# Notebook: fitting a three-helix minibinder to a charged and greasy protein face

The target was a DUF3109 family protein from Verrucomicrobiae, possibly only one domain of it. The face studied here poses a mixed chemical problem. Arginines R86, R89, R153, R154 and R174 lie among the acids E15, D49, D87 and D170, while L12, L16, Y52, L53, L151, Y177 and F180 offer oily or aromatic surface. A binder must satisfy the charges without giving up packing.

Target sequence: MSDSSSTAFPRLELELGRQVREARLDHEVFQRPLKVCDLTRCRATCCHDGVYLCDEEREGIDGALTGNADLLSKYGWSRSSWEESRDGRMKTRTIDADDSELGEGFPAHFPKTRCVFLDGEHRCVLQRLSVDRGHHPWWWKPVSCWLHPLLIRRQPDGRPVITLAQPERDPASRPGYPGFGSFTPCGVSPEEGPPAWQALRGELDLLGKLGDRDLVAELS

The starting binder was a 66-residue bundle of three helices, with helix 2 supplying most of the contacts.

Starting binder sequence: NREEAFEEAYEEAREKIFEVYGDDINWFLEFKELRQAKNYFKARGDEEGFLEFVGYLIEELREELQ

The predicted pose of the binder on its target:
């Protein structure tokens, strides 16, 4: 496990791996259809408000930005203030977005913003940098970014559950509020499409590697 | 005052999330959803819905502390 790092964040990998090893799986939700991410339609709607970061992610991303300024410049991304505080926690900064930059069906309650790391084609430059440096595409991506719409949530009995951000299954879904994922194209279950375990194979493979547990085999 | 009560509920929920999760990686999801829910109910003009959401959230968090 520790000798085959899969992300730039080794302490976070150990914690995530532990949660995956202990987790219960919500088998039923993974059989429902889910669409693969399509940036031409959604224009990274799930990234409109940025993501919160732990200290290790902040340090690792700052180091990546410092050490790769020339390549980032080729993406059209220049070093700037990239993080901000909200609610006493650090997150990626957001930039105002024109209506013309928003994805199809952009929810009315979402602020019209985009994560500072999106390029002009709505690709995440942290993912681009990861690939261009020969790493897994999510090497420098915050966990919150690549997990969506997967959730790992603690249950009252202390055991984690791996589930999806859908109204009946999302722990954040409460009376009158269906959860963030229900307002993103890749979080909505269409009437047709591959089962979610197949659509999310990449995410499940990475989590499975971290937890030494073949999640795809368990869910398929 | 509805606006004052709305913001107090948000702050109470935020403080409870921080108390339960502290530096736990799982707090990311709770902070995100609290903000998103606030925006959702505000856009609908449904303060009472948000207060009910916060009530459920705080009750769940109290169970976590036990």
């Amino acid at each position: 496990m520790s000798d085959s790092s899969s992300t730039a964040f080794p302490r976070l990998e150990l914690e995530l791996g532990r949660q995956v090893r202990e987790a219960r799986l919500d088998h039923e939700v993974f059989q429902r259809p889910l669409k693969v991410c399509d940036l031409t339609r959604c224009r990274a709607t799930c990234c409109h408000d940025g993501v919160y970061l732990c200290d290790e992610e902040r340090e690792g991303i700052d180091g990546a930005l410092t050490g790769n300024a020339d390549l980032l410049s080729k993406y059209g991304w220049s070093r700037s203030s990239w993080e901000e505080s909200r609610d006493g926690r650090m997150k990626t900064r957001t930039i105002d977005a024109d209506d013309s930059e928003l994805g199809e069906g952009f929810p009315a309650h979402f602020p019209k913003t985009r994560c500072v790391f999106l390029d002009g084609e709505h690709r995440c430059v942290l993912q681009r940098l990861s690939v261009d440096r020969g790493h897994h595409p999510w090497w420098w991506k915050p966990v919150s970014c690549w997990l969506h719409p997967l959730l790992i949530r603690r249950q009252p009995d202390g055991r984690p559950v791996i589930t999806l951000a859908q109204p009946e299954r999302d722990p954040a879904s409460r009376p009158g509020y269906p959860g963030f994922g229900s307002f993103t194209p890749c979080g909505v279950s269409p009437e047709e499409g591959p089962p979610a375990w197949q659509a999310l194979r990449g995410e499940l493979d990475l989590l499975g590697k971290l937890g030494d547990r073949d999640l795809v085999a368990e869910l398929s | 005052n509805r606006e004052e009560a709305f913001e107090e509920a948000y702050e109470e929920a935020r403080e409870k999330i921080f108390e339960v999760y502290g530096d736990d990686i799982n707090w990311f999801l709770e902070f995100k959803e609290l903000r998103q829910a606030k925006n959702y109910f505000k856009a609908r003009g449904d303060e009472e819905g948000f207060l009910e959401f916060v009530g459920y959230l705080i009750e769940e968090l109290r169970e976590e502390l036990q």

All structures and binding outcomes below were computed; none was measured. Each step was compared with the working design, the best found so far.

## Step 1: L29→Q and N39→R

What this pair of mutations did to predicted binding was strengthen it, and both were carried forward. Both sites are on helix 2. L29 had packed on the target's L151 and R153; Q29 kept the L151 contact and added a hydrogen bond to the backbone of I152. N39 had made only slight contact with H109 and P111, whereas R39 formed a salt bridge with D49 and packed on P111. New polar partners plausibly helped, but the two changes came together and cannot be credited separately.

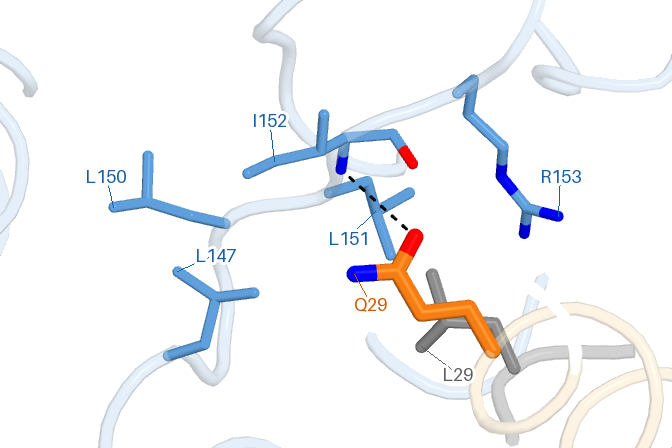
Close-up of L29→Q, with the old side chain in gray, the new one in orange and target residues L147, L150, L151, I152 and R153 in blue. Throughout, dashed lines are the polar contacts of just the one model drawn; only those that persist from model to model count as bonds in the text.

## Step 2: R39→L and A43→G

The double variant was expected to bind the target about as well as the working design, which stayed unchanged. On helix 2, L39 kept the packing on P111 but lost R39's salt bridge with D49. Further along, A43 had packed on H109, and G43, with no side chain, made no steady contact. Q36 gained a hydrogen bond to D49 in the model, which may have offset part of the loss.

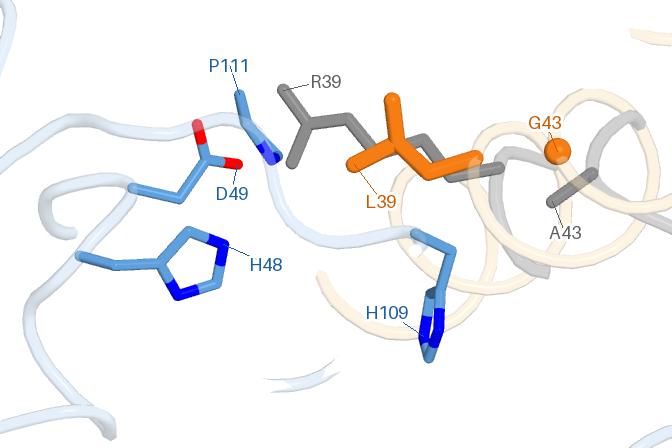
Close-up of R39→L and A43→G, with target residues H48, D49, H109 and P111.

## Step 3: I25→L and F28→A

Applied to the working design, this pair was predicted to be roughly binding-neutral, so it was not adopted. I25, at the start of helix 2, had packed on L12, L16 and Q19; L25 packed on E15 and L16 instead. F28 had covered L53 and C54, while the much smaller A28 only grazed Y52 and S144. Swapping one branched oily residue for another may have cost little at 25, but the contacts do not explain why the loss at 28 went unpunished.

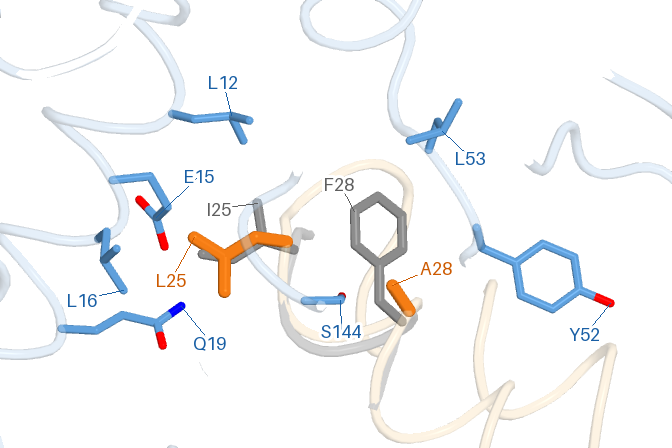
Close-up of I25→L and F28→A, with target residues L12, E15, L16, Q19, Y52, L53 and S144.

## Step 4: Q29→L and A43→P

In this variant, the predicted bond with the target was far weaker than in the working design, and neither mutation was kept. Before the change, Q29 packed on L151 and hydrogen-bonded to the I152 backbone, and A43 packed on H109. Afterward the model offered no trustworthy placement, so there were no new contacts to compare. Proline commonly disrupts a helix, which makes A43→P a reasonable suspect, particularly as the starting binder had already carried L29. The pair was not separated, however.

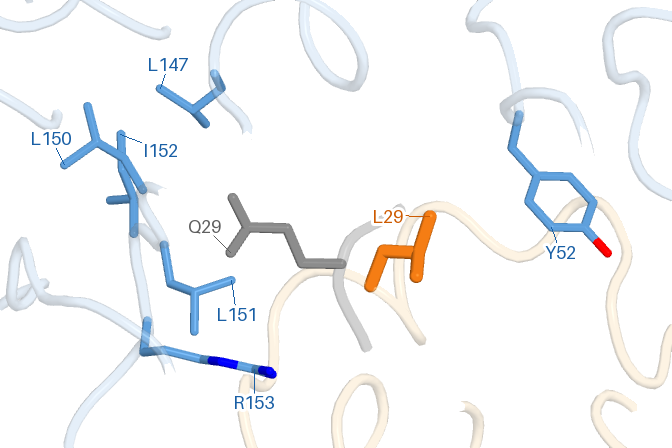
Close-up of Q29→L, with the variant laid onto the earlier design's pose and target residues Y52, L147, L150, L151, I152 and R153.

## Step 5: F28→L and E60→Y

With F28→L and E60→Y in the binder, its complex with the target was expected to form more readily, and both mutations joined the working design. On helix 2, F28 had packed on L53 and C54; L28 packed on Y52 and L53. On helix 3, E60 gave up its salt bridge with R174, and Y60 instead hydrogen-bonded to the backbone of R154 and packed on A172. Leucine may simply have suited the oily patch at 28, but this test does not show which mutation mattered.

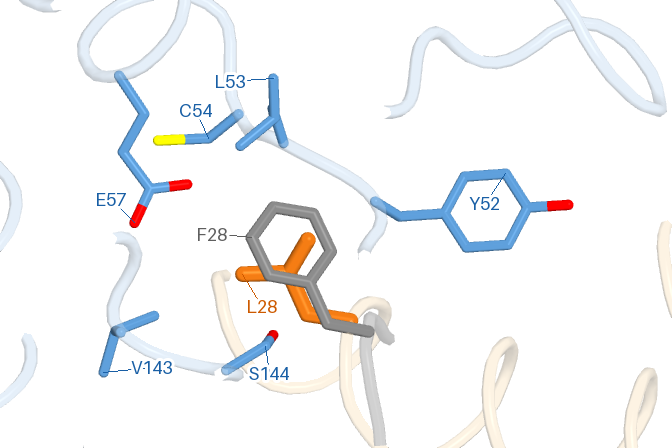
Close-up of F28→L, with target residues Y52, L53, C54, E57, V143 and S144.

## Step 6: Y10→M and L57→Q

Relative to the working design, this pair probably bound about the same, according to the prediction, and it was set aside. Y10 on helix 1 had hydrogen-bonded to D87 and packed on it; M10, which lacks the hydroxyl, made only slight contact there. On helix 3, L57 had packed on R174, while Q57 hydrogen-bonded to the backbone of A172. A salt bridge from the binder's R14 to D87 appeared in the model and may have covered for the lost tyrosine.

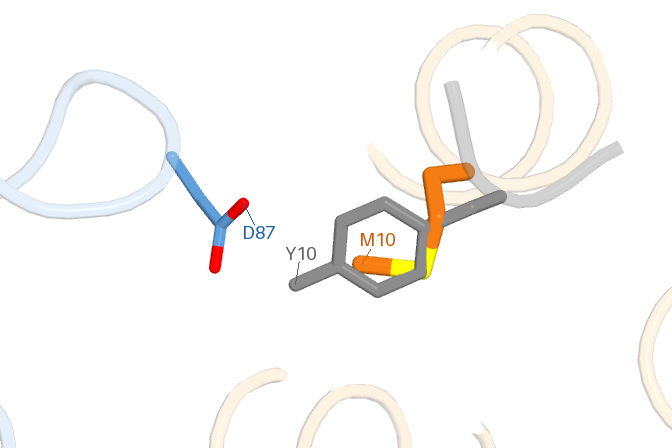
Close-up of Y10→M, with target residue D87.

## Step 7: I25→V and F41→Q

What this pair did to predicted binding was weaken it severely, so the working design stood. Both sites are on helix 2. I25 had packed on L12, E15 and L16, and F41 on G176 and Y177. The variant had no reliable modelled pose, leaving its contacts unknown. Valine is only slightly smaller than isoleucine, whereas glutamine replaces an aromatic ring with a polar chain, so F41→Q looks the likelier cause, though this remains untested alone.

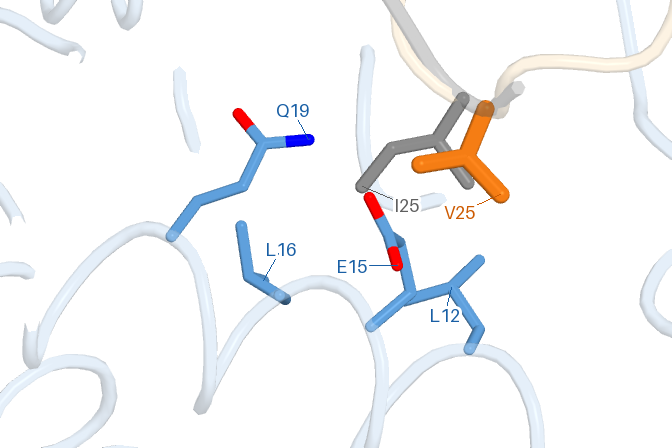
Close-up of I25→V, with the variant laid onto the earlier design's pose and target residues L12, E15, L16 and Q19.

## Step 8: D24→N and Y60→D

The variant was expected to bind the target about as well as the working design, and was not carried forward. D24, in the loop before helix 2, had a salt bridge with R154 but also sat near the like-charged E15; the neutral N24 made only slight contact with E15. On helix 3, Y60's hydrogen bond to the R154 backbone and packing on A172 gave way to a salt bridge between D60 and R174. That new charge pairing may have balanced what was lost.

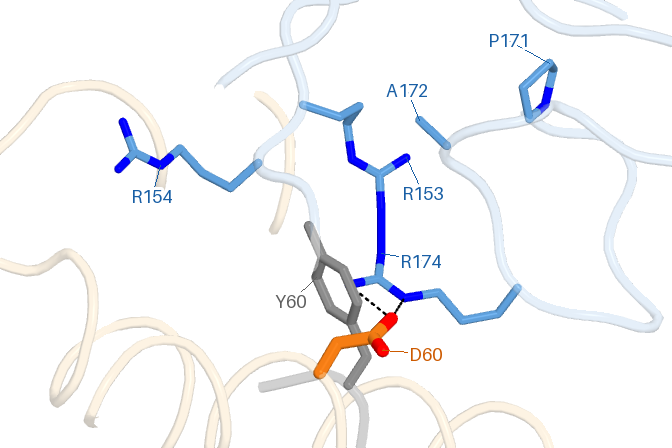
Close-up of Y60→D, with target residues R153, R154, P171, A172 and R174.

## Step 9: F31→L and E64→L

Applied to the working design, this pair favored binding in the prediction, and both mutations were carried forward. On helix 2, L31 packed on the same three residues as F31 had: Y52, D87 and R89. Near the end of helix 3, E64 had packed on R154, while L64 reached R154, Q155 and P156. The wider oily contact at 64 is one possible reason for the gain, but the two changes were not tested apart.

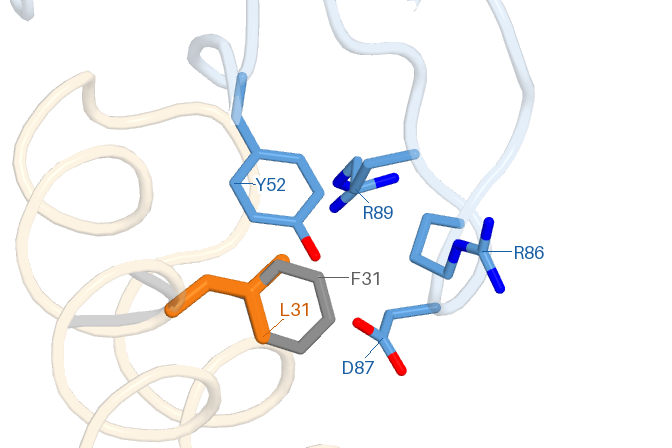
Close-up of F31→L, with target residues Y52, R86, D87 and R89.

## Step 10: K32→Y and Y60→V

In this variant, the predicted bond with the target was about as strong as in the working design, which was left alone. K32 on helix 2 had packed on F180; Y32 kept that contact, packed on V51 and Y52, and hydrogen-bonded to the backbone of G50. On helix 3, Y60 lost its hydrogen bond to the R154 backbone and its packing on P171 and A172, since V60 only brushed P171. Gains at 32 may have paid for losses at 60.

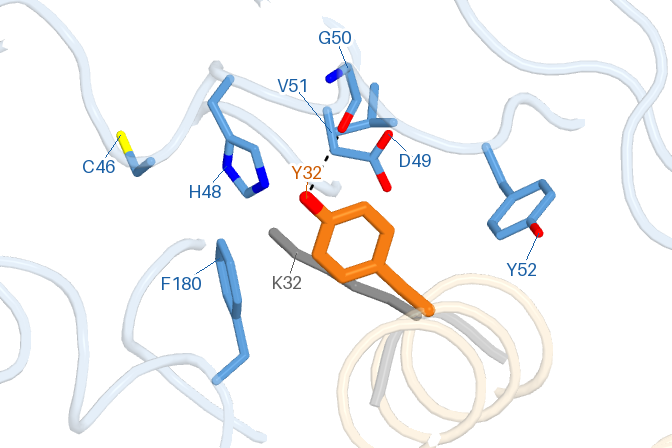
Close-up of K32→Y, with target residues C46, H48, D49, G50, V51, Y52 and F180.

## Step 11: I25→F and W27→D

If the binder carried this pair, its complex with the target was expected to form less readily, and the working design was retained. At the start of helix 2, I25 had packed on E15 and L16; F25 packed on L12 instead. W27 had packed on Y52, L53 and R89, but D27 made no steady contact. A small, charged aspartate cannot replace a broad aromatic surface, a likely part of the loss, although I25→F may also have contributed.

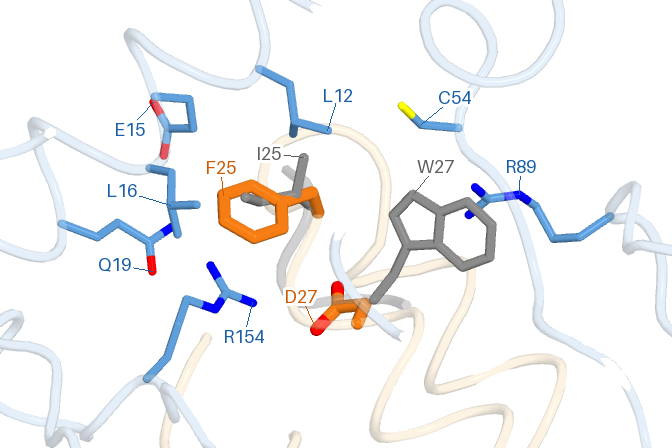
Close-up of I25→F and W27→D, with target residues L12, E15, L16, Q19, C54, R89 and R154.

## Step 12: Y10→N and E33→F

Relative to the working design, this pair probably bound about the same, again by prediction, and was not adopted. N10 on helix 1 kept a hydrogen bond to D87 but lost tyrosine's packing. On helix 2, E33 had hydrogen-bonded to Y177 and to the backbone of F180, with its charge close to D170. F33 gave up those bonds, packed on L151 and still packed on F180. Relief from the like charge may have offset the lost polar contacts.

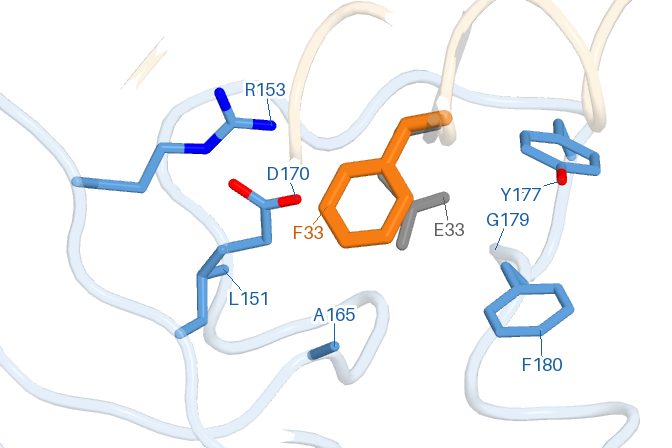
Close-up of E33→F, with target residues L151, R153, A165, D170, Y177, G179 and F180.

## Step 13: K32→R and E33→Q

What this pair did to predicted binding was leave it about as it was, so neither mutation was kept. R32 still packed on F180 and added hydrogen bonds to the backbones of C46 and S144. Beside it on helix 2, Q33 kept the hydrogen bond to the F180 backbone, packed on Y177, and hydrogen-bonded to D170 rather than crowding it with like charge. The contacts look at least as rich as before, and they do not explain the lack of gain.

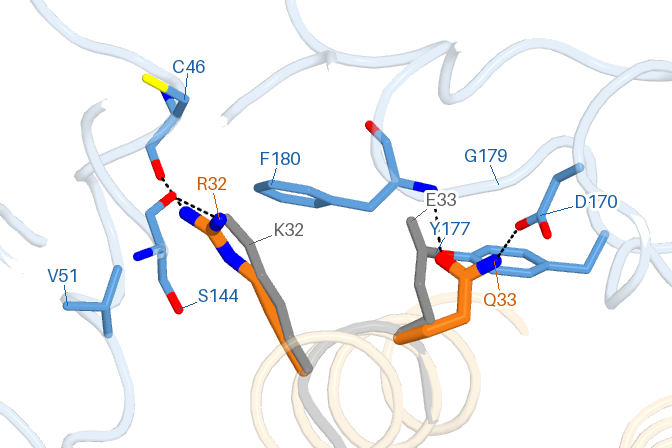
Close-up of E33→Q and K32→R, with target residues C46, V51, S144, D170, Y177, G179 and F180.

## Step 14: K32→Y and L64→F

The variant was expected to bind the target about as well as the working design, which did not change. Y32 again packed on Y52 and F180 and hydrogen-bonded to the G50 backbone. On helix 3, F64 kept L64's packing on R154 and Q155 but lost P156. Both residues at 64 are oily, which may be why the exchange cost little.

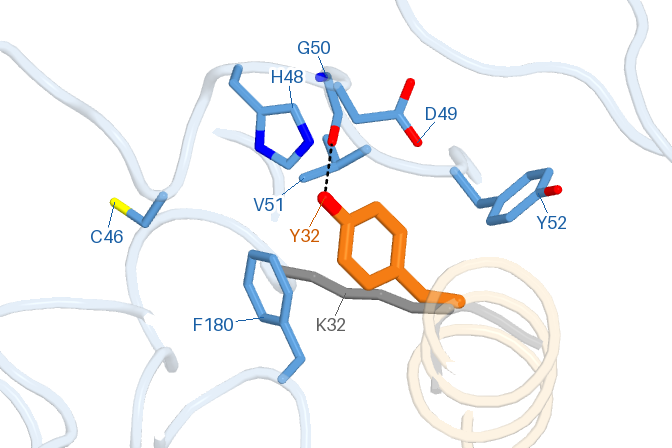
Close-up of K32→Y, with target residues C46, H48, D49, G50, V51, Y52 and F180.

## Step 15: R39→Y and F41→D

Applied to the working design, this pair strongly disfavored binding in the prediction, and it was rejected. On helix 2, Y39 kept the packing on P111 but lost R39's salt bridge with D49. F41 had packed on G176 and Y177, while D41 made no steady contact. Losing the aromatic ring at 41 is the likelier main cause, since R39→L had also lost the salt bridge in a variant predicted to be neutral.

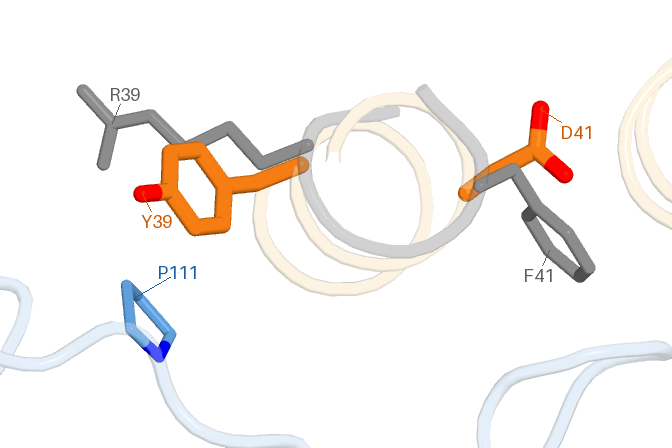
Close-up of R39→Y and F41→D, with the old binder laid onto the new pose and target residue P111.

## The final design

The best design overall was the one reached at step 9, carrying L29→Q, N39→R, F28→L, E60→Y, F31→L and E64→L. Its predicted binding was far stronger than the starting binder's.

Final binder sequence: NREEAFEEAYEEAREKIFEVYGDDINWLQELKELRQAKRYFKARGDEEGFLEFVGYLIEYLRELLQ

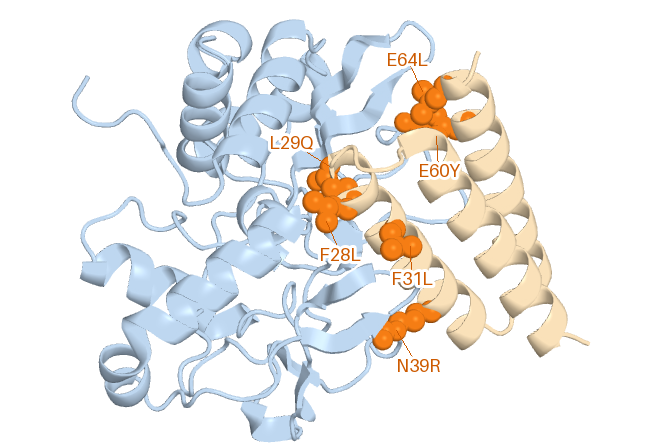
The whole final complex, with the target in pale blue, the binder in pale orange and the side chains that differ from the start as orange spheres.

## What this target wants from a binder

The predictions favor a helix 2 that presents oily and aromatic side chains, with polar groups placed among them. Position 41 appears to want an aromatic residue against G176 and Y177: both variants that replaced F41 with a polar or acidic residue fared far worse, though each carried a second mutation. W27 seems worth keeping over Y52, L53 and R89, and aspartate is best avoided there. Leucine suits 28 and 31 in the best design, while position 25 tolerated leucine in one neutral pair.

Q29 and R39 arrived together in a favorable step. Q29 can bond to exposed backbone while packing on L151; R39 can pair with D49, though that salt bridge does not look essential. Proline at 43, within helix 2, is a risk to avoid.

Other positions look more forgiving. Position 10 accepted methionine or asparagine, 32 accepted tyrosine or arginine, and 33 accepted phenylalanine or glutamine, all in neutral pairs. On helix 3, tyrosine at 60 belongs to the best design, but aspartate and valine were also tolerated in pairs. An oily residue at 64, leucine or phenylalanine, fits beside R154 and Q155. Since every step changed two residues, these preferences are best read as leads for single-mutation tests.